Substitutions in a Nanobody Against a Rhizobium ABM Domain-Containing Protein

The target is an ABM domain-containing protein from Rhizobium.

Target sequence: MSQSLVKITASLTAHPGKAEELRGLLLDMAPHCRAEPGNLRWDVWRDTEMPECYVLDELYRDAEATEAHRRTPHYQAYLAKVPALADRSALILEPVALEE

Starting nanobody sequence: QVQLVESGGGSVQAGGSLRLSCVASGDTDSINFYGWFRQAPGKEREGVAALFWDLGSTYYADSVKGRFTVSLDNAKNTVYLQMNSLKPEDTALYYCAALWQYTRGGKIHREKFYWGQGTQVTVSA

Predicted starting complex, target first:
């Protein structure tokens, strides 16, 4: 199998006064995502300068795993809540050079 | 590059009904999620209802479940929120949001939320 890994980097900037609620939503979400068969990583990072800004480091076995992720009830519940808490965008990435 | 315009707000008495509309324009073929959100005076913005168009599933907040229905007319790029049995606590500015998902070669490469300007709903006792 060639490099089929899919990385998702999501950026979330909490709306004013929403940083703690956003943090709670992300921490609640993480174990469900990590339990998905095709998920390899779902980590929450915070900007060292902007404490309201979070970055998600997501890694999936392949593109089908990302589609399965989007079909889960926990992803749908999360997506229905997150826009009220933050501005969110995401990049979906393929490997160029990874340590093997 | 998506624009969303809400309409259909107004004043009604408790127990009444309203239907909100949100017309999407621009790159609408790239939208697979629509959500309705609201912000009451002095309150935080909250999610009300969502439609996952490509999955055929919906989400409703507990406070509106059974009273509100979200739907899409894909031919008109218009998402609706049918609000029945309205209560004074439903008074809020209602916003439409869409998740834009740039797809190339059958794979999603970018995602971003877009928002409308909001439409006011006022429910009097």
């Amino acid at each position: 199998m060639s490099q089929s890994l899919v990385k998702i980097t999501a950026s979330l900037t909490a709306h004013p006064g929403k940083a703690e609620e956003l943090r709670g939503l992300l921490l609640d979400m993480a174990p469900h995502c990590r339990a998905e068969p095709g998920n390899l990583r779902w980590d929450v990072w915070r900007d060292t300068e902007m404490p309201e800004c979070y970055v998600l480091d997501e890694l999936y076995r392949d593109a089908e795993a990302t589609e399965a992720h989007r079909r889960t009830p926990h992803y749908q519940a999360y997506l229905a809540k997150v826009p009220a808490l933050a501005d969110r965008s995401a990049l979906i990435l393929e490997p160029v050079a990874l340590e093997e | 590059q998506v624009q969303l315009v809400e309409s259909g707000g107004g004043s009604v008495q408790a127990g009444g009904s309203l239907r909100l509309s949100c017309v999407a324009s621009g790159d609408t073929d790239s939208i697979n999620f629509y959500g309705w959100f609201r912000q009451a005076p002095g309150k935080e913005r909250e999610g009300v209802a969502a439609l996952f168009w490509d999955l055929g599933s919906t989400y409703y907040a507990d406070s509106v479940k059974g009273r509100f229905t979200v739907s899409l007319d894909n031919a008109k790029n218009t998402v609706y929120l049918q609000m029945n049995s309205l209560k004074p606590e439903d008074t809020a500015l209602y916003y439409c949001a869409a998740l834009w998902q740039y797809t190339r070669g059958g794979k999603i490469h970018r995602e971003k939320f877009y928002w409308g300007q909001g439409t006011q709903v006022t429910v009097s006792a």

The structures and the outcomes in this document are all computed; none of them has been measured in a laboratory.

Trial 1. We begin with two substitutions made together, L55->V in CDR2 and F113->H in CDR3 (numbers simply count along each chain). The pair is predicted to impair binding, so the starting design remains the baseline. In that design, the binder's L55 lies against the target's R71 and Q76, while F113 rests on the target's L79, P83 and R88. Neither new side chain is placed with confidence. One inference is that a smaller valine and a more polar histidine fill these greasy contacts less well, but the pair cannot tell us which change matters more.

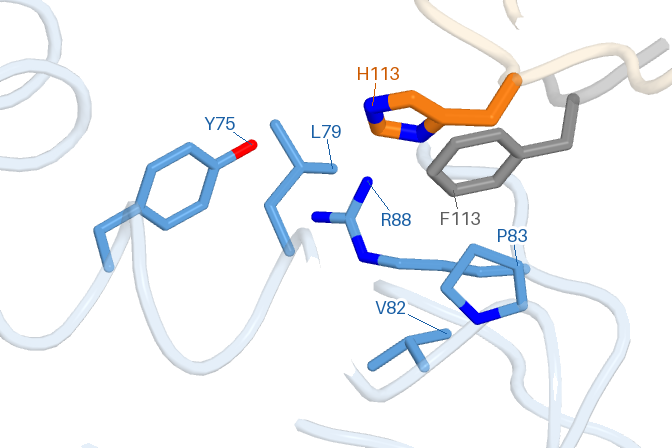
F113->H in close-up, with the old side chain in gray, the new one in orange and the target's residues, including L79, P83 and R88, in blue. These views use one predicted model apiece and draw its polar contacts as dashes; the text follows the consensus of the predictions, so the two can differ.

Trial 2. The next substitution is E111->D, in CDR3. It makes almost no predicted difference, and the baseline stays as it was. The binder's E111 forms a salt bridge with the target's R88, and its backbone hydrogen-bonds with the backbone of the target's A90. D111 keeps both and adds a side-chain hydrogen bond to the backbone of A90. The likely reason for the tie is that aspartate carries the same negative charge, and the extra hydrogen bond brings no visible gain.

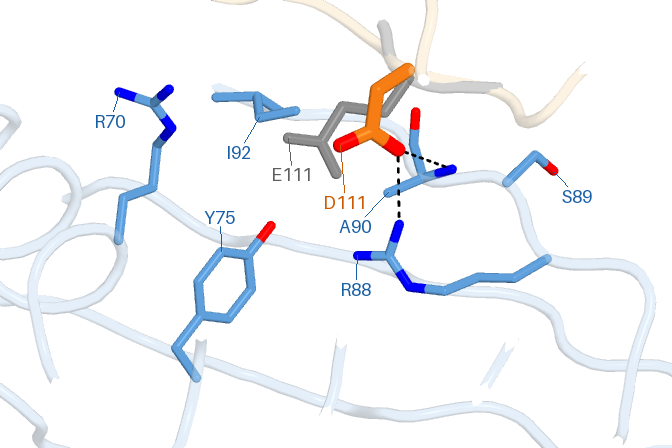
E111->D in close-up, with the target's R88, S89 and A90 among the residues drawn.

Trial 3. Here the substitution is I108->P, also in CDR3. It is predicted to improve binding, and P108 is carried forward in the new baseline. The old isoleucine sits against the target's R70. The proline gives up that contact and comes only lightly near the target's I92. The contacts alone therefore do not explain the gain, since the design improves while touching less. At most, we can infer that a greasy side chain beside the charged R70 was worth little.

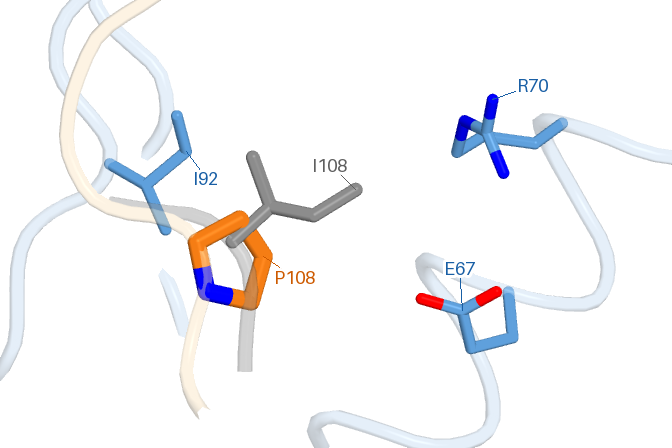
I108->P in close-up, with the target's E67, R70 and I92 drawn.

Trial 4. Now S57->Q, in CDR2. This variant ranks worse than the baseline, which is unchanged. The binder's S57 makes a hydrogen bond to the target's Q76, and Q57 makes one too, so the loss cannot be put down to a missing hydrogen bond. Size is the plain difference: glutamine is considerably longer than serine, and the inference is that this spot has little use for the added length.

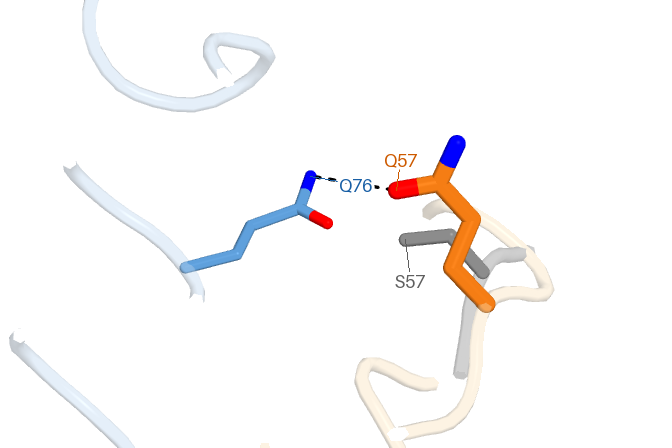
S57->Q in close-up, with the target's Q76 drawn.

Trial 5. Staying in CDR2, the substitution is Y59->K. It ranks level with the baseline, which is kept. The binder's Y59 lies over the target's A77 and A80, two small nonpolar residues. K59 leaves them and rests along the target's Q76 instead. An aromatic ring has been exchanged for a long, charged chain, and one contact for another. The inference is that the two roughly offset each other, which suggests a tolerant position.

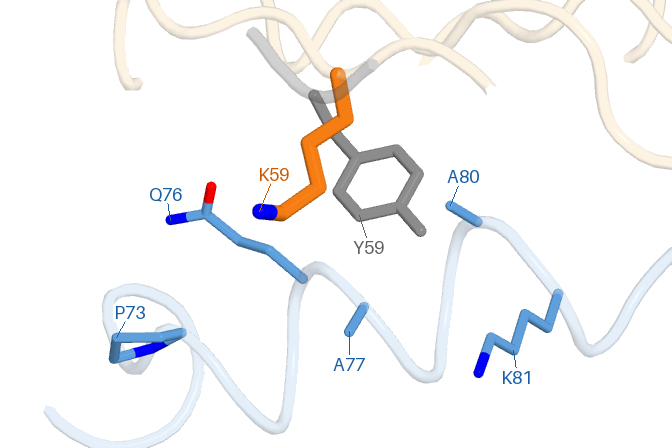
Y59->K in close-up, with the target's Q76, A77 and A80 among the residues drawn.

Trial 6. Two CDR3 substitutions arrive together, H109->T and K112->T. The double variant is expected to be a stronger binder, and it becomes the baseline, carrying T109 and T112 alongside P108. At 109, the hydrogen bond between the binder's backbone and that of the target's I92 survives the change. At 112, the lysine was only lightly in touch with the target's R88, and the threonine lightly meets R88 and S89. Removing one positive charge from beside another may help, but the two substitutions were never separated, so neither can claim the credit.

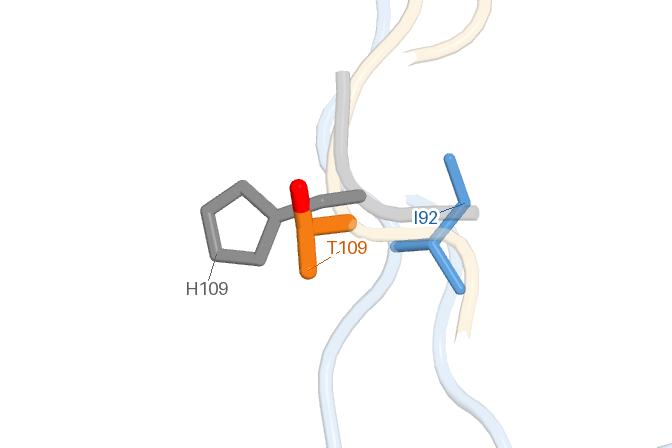
H109->T in close-up, with the target's I92 drawn.

Trial 7. Another pair follows: F33->I in CDR1 and T109->Y in CDR3. Together they are predicted to weaken binding by a large margin, and the baseline holds. The binder's F33 covers the target's L79 and A80, whereas I33 reaches only L79. Position 109 keeps its backbone hydrogen bond with I92. Elsewhere, the binder's F52 and L99 both lose L79, and F37 loses A84. E111 gains a salt bridge with R70, which does not rescue the design. Isoleucine's smaller, non-aromatic side chain may cover the patch less well, though the tyrosine could share the blame.

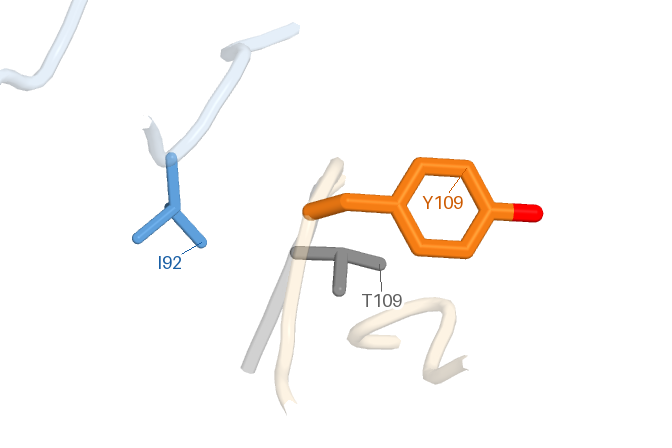
T109->Y in close-up, with the target's I92 drawn.

Trial 8. Position 111 comes up again, this time as E111->S. The variant is predicted to bind more weakly, and the baseline is retained. The backbone hydrogen bond between the binder's residue 111 and the target's A90 is still there, but the salt bridge with R88 is gone, because serine has no charge to offer. Set beside E111->D, which kept the charge and ranked level, this supports the inference that a negative charge opposite R88 is what matters here.

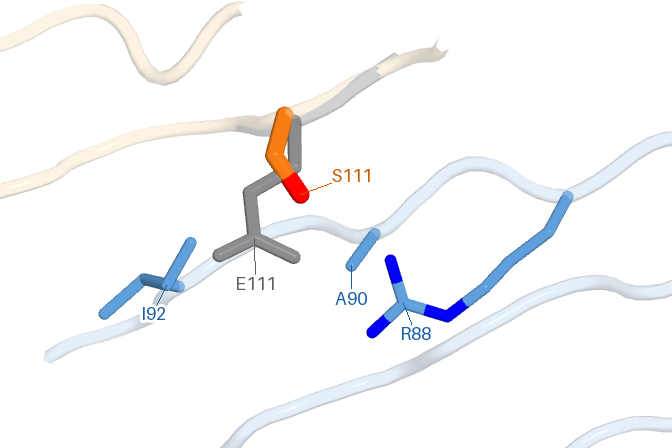
E111->S in close-up, with the target's R88, A90 and I92 drawn.

Trial 9. The substitution is L55->I, in CDR2, on its own. It ranks below the baseline, which does not change. The binder's L55 touches the target's R71 and Q76; I55 keeps R71 and loses Q76. Leucine and isoleucine are equally large and equally greasy, so neither size nor polarity accounts for the drop. The inference left is one of shape: the same atoms, branched differently, seem to cover this part of the target less fully.

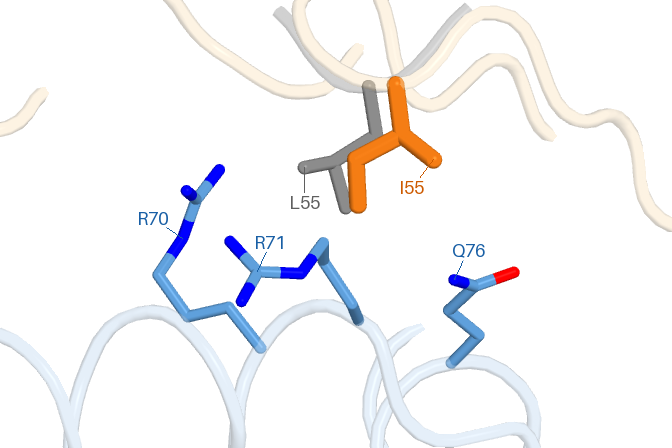
L55->I in close-up, with the target's R70, R71 and Q76 drawn.

Trial 10. Two CDR2 substitutions are combined, D54->E and S57->Q. The pair is predicted to destabilize the complex, and the baseline stands. The binder's D54 forms a salt bridge with the target's R70. E54 has the same charge but makes no steady contact, while the binder's E111 picks up a salt bridge with R70. Q57 still hydrogen-bonds to Q76. Losing the D54 contact may hurt, yet S57->Q already ranked worse alone in trial 4, so the share due to position 54 is unknown.

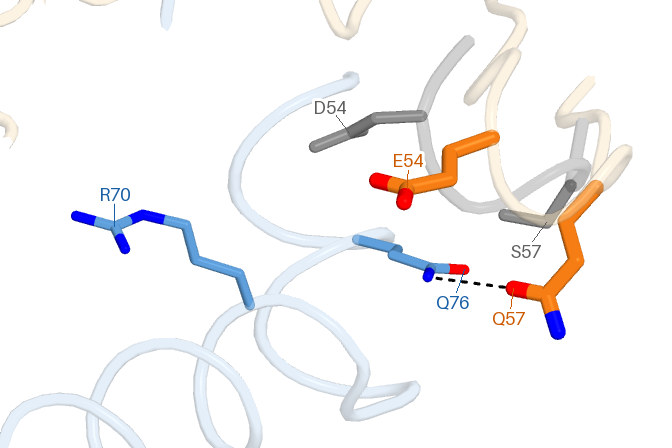
D54->E and S57->Q in close-up, with the target's R70 and Q76 drawn.

Trial 11. A50->M places a larger side chain in CDR2. The result is predicted to be a much weaker binder, and the baseline is kept. The binder's A50 makes only slight contact with the target's A80. M50 presses fully against A80, and P108 gains a contact with I92, but F33 loses A80 and F37 loses A84. The inference is crowding: the longer side chain takes space that the neighboring aromatic residues were using.

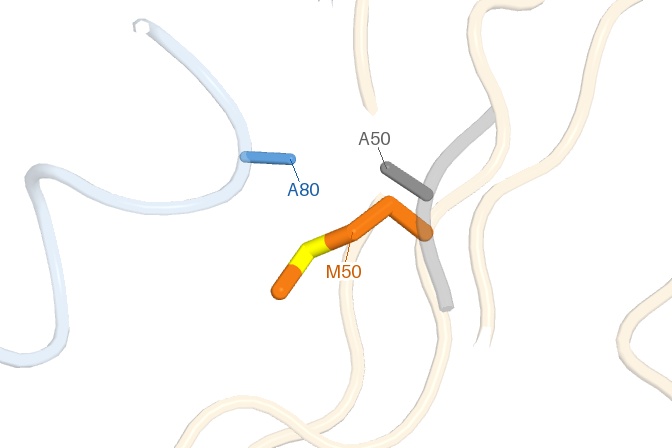
A50->M in close-up, with the target's A80 drawn.

Trial 12. In CDR1, the substitution is F33->R. Binding is predicted to suffer badly, and the baseline is unaltered. The binder's F33 sits on the target's L79 and A80, both nonpolar. R33 has no reliable predicted position, so its new contacts cannot be described. The plain inference is that a charged side chain is a poor replacement for an aromatic one facing a greasy surface.

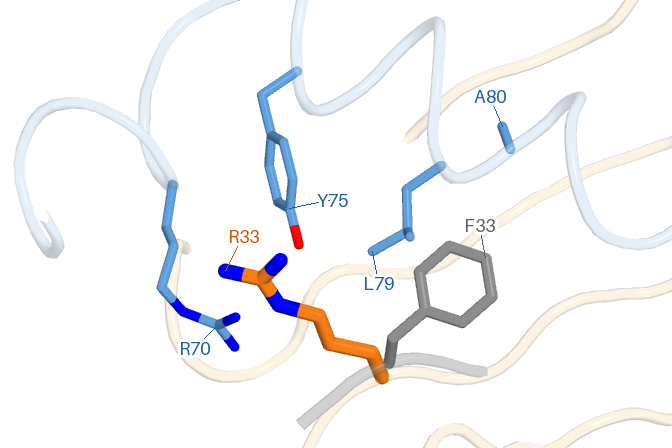
F33->R in close-up, with the target's R70, Y75, L79 and A80 drawn.

Trial 13. S57->Q returns by itself, now on the baseline that carries P108, T109 and T112. Once more it ranks worse, and S57 stays. This time the glutamine lies against the target's Q76 without the hydrogen bond that the serine makes. In trial 4 that bond was kept and the variant still lost ground, so the more consistent inference remains that the longer side chain fits poorly.

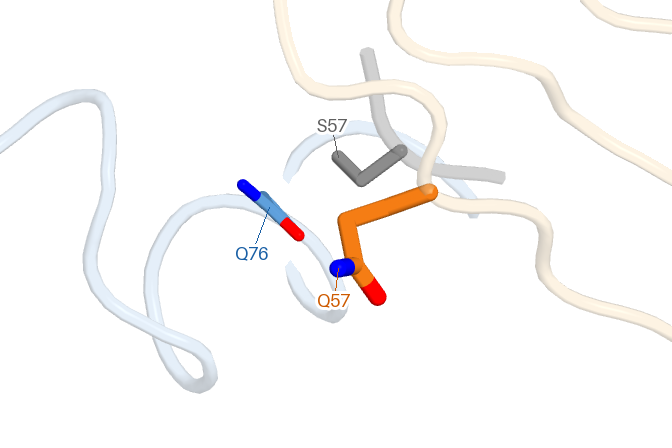
S57->Q on the later baseline in close-up, with the target's Q76 drawn.

Trial 14. Y102->R is a CDR3 substitution. It is predicted to bind more tightly, and R102 joins the baseline. Neither the tyrosine nor the arginine makes a steady contact with the target, so the interface offers no explanation. An aromatic side chain has become a positively charged one, but how that helps from a distance is not something these contacts can show.

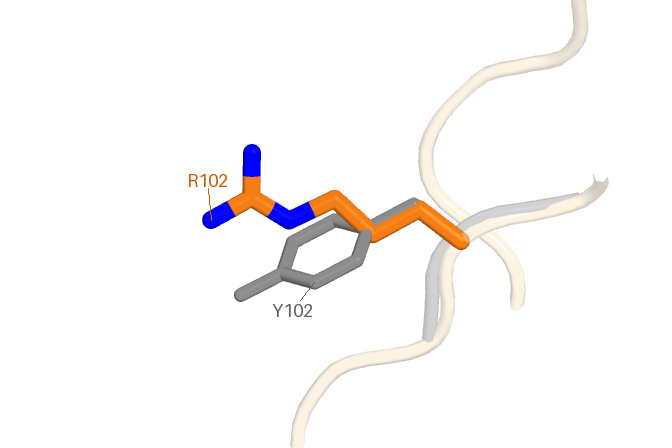
Y102->R in close-up, where no target residue is close enough to be drawn.

Trial 15. This trial pairs F52->L in CDR2 with P108->I in CDR3, the second restoring the starting residue. The pair ranks far worse, and the baseline is untouched. The binder's F52 rests on the target's Q76 and L79, and P108 lightly meets I92. Neither replacement is confidently placed. Leucine is smaller than phenylalanine and lacks its ring, so poorer cover over L79 is a fair inference, but the effects of the two changes cannot be divided.

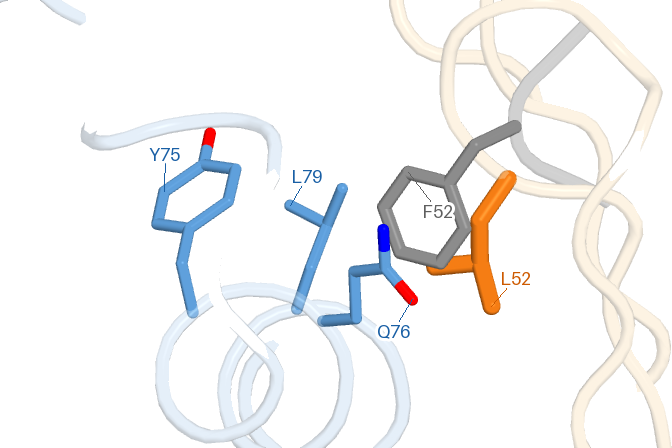
F52->L in close-up, with the target's Y75, Q76 and L79 drawn.

Trial 16. Position 50 is revisited with A50->R. Predicted binding is impaired, and A50 remains in the baseline. The arginine makes plenty of contact: hydrogen bonds to the target's Q76 and to the backbone of R70. However, the whole binder shifts. N32 gains a hydrogen bond to E67, while F33 loses A80 and F37 loses P83 and A84, finding Y75 and L79 respectively. As with methionine, the inference is that a large side chain here disturbs the aromatic contacts.

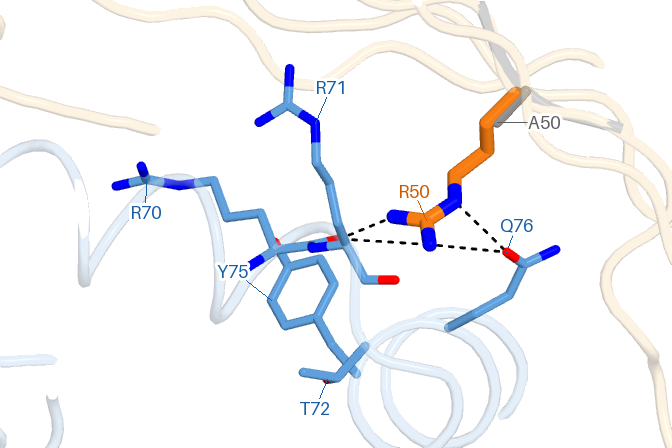
A50->R in close-up, with the old binder laid onto the new pose and the target's R70, Y75 and Q76 among the residues drawn.

Trial 17. The substitution is P108->F, in CDR3. It is predicted to weaken binding severely, and P108 is kept. The phenylalanine settles against the target's R70, where the proline only brushed I92, and the framework residue R45 loses its contact with A84. More contact at 108 again fails to mean a better design. Isoleucine also touched R70 and ranked below proline, so the inference is that bulk against R70 is unhelpful.

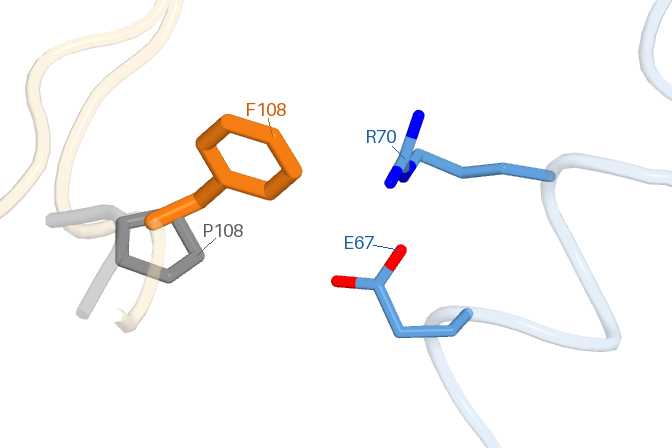
P108->F in close-up, with the target's E67 and R70 drawn.

The overall best is the baseline set in trial 14, which differs from the start by Y102->R, I108->P, H109->T and K112->T. It is predicted to bind far more tightly than the starting design, though confidence in its modelled interface is only moderate.

Final nanobody sequence: QVQLVESGGGSVQAGGSLRLSCVASGDTDSINFYGWFRQAPGKEREGVAALFWDLGSTYYADSVKGRFTVSLDNAKNTVYLQMNSLKPEDTALYYCAALWQRTRGGKPTRETFYWGQGTQVTVSA

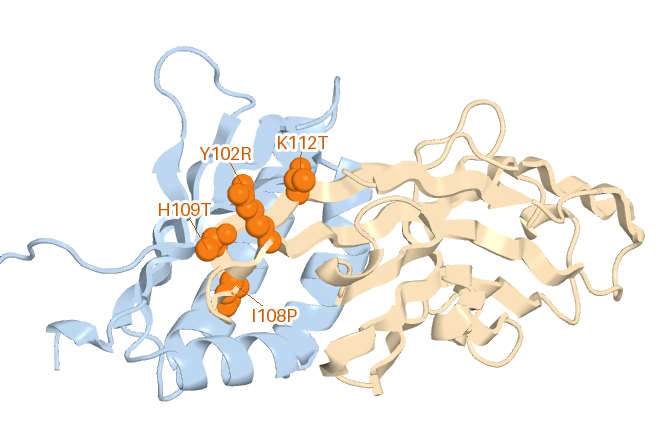
The whole final complex, with the target in pale blue, the binder in pale orange and the side chains that differ from the start as orange spheres.

What does this target want from a binder? The predictions favor a greasy, largely aromatic center over the target's L79, A80, P83 and A84. Phenylalanine at 33 is the best supported part of it, since arginine alone is far worse there and isoleucine fails in a pair. F52 and F113 appear to belong to the same surface, but each was tested only alongside another change. F37, L99 and W115 also touch it and were never varied. Position 50 should stay small, as both larger residues cost the binder aromatic contacts.

Around that center, the target is rich in positive charge. The predictions favor an acidic residue at 111 facing R88, with glutamate and aspartate about equal. D54 opposite R70 and E44 opposite K18 look sensible on charge, but the first was changed only in a pair and the second never. In CDR2, leucine suits 55 and a short serine suits 57, while 59 accepts tyrosine or lysine. In CDR3, compact proline is favored at 108 over isoleucine or phenylalanine. Threonines at 109 and 112 are favored as a pair, and arginine at 102 helps for reasons the contacts leave open. What to avoid is bulk at 50, 57 and 108, charge at 33, and the assumption that more contact means stronger predicted binding.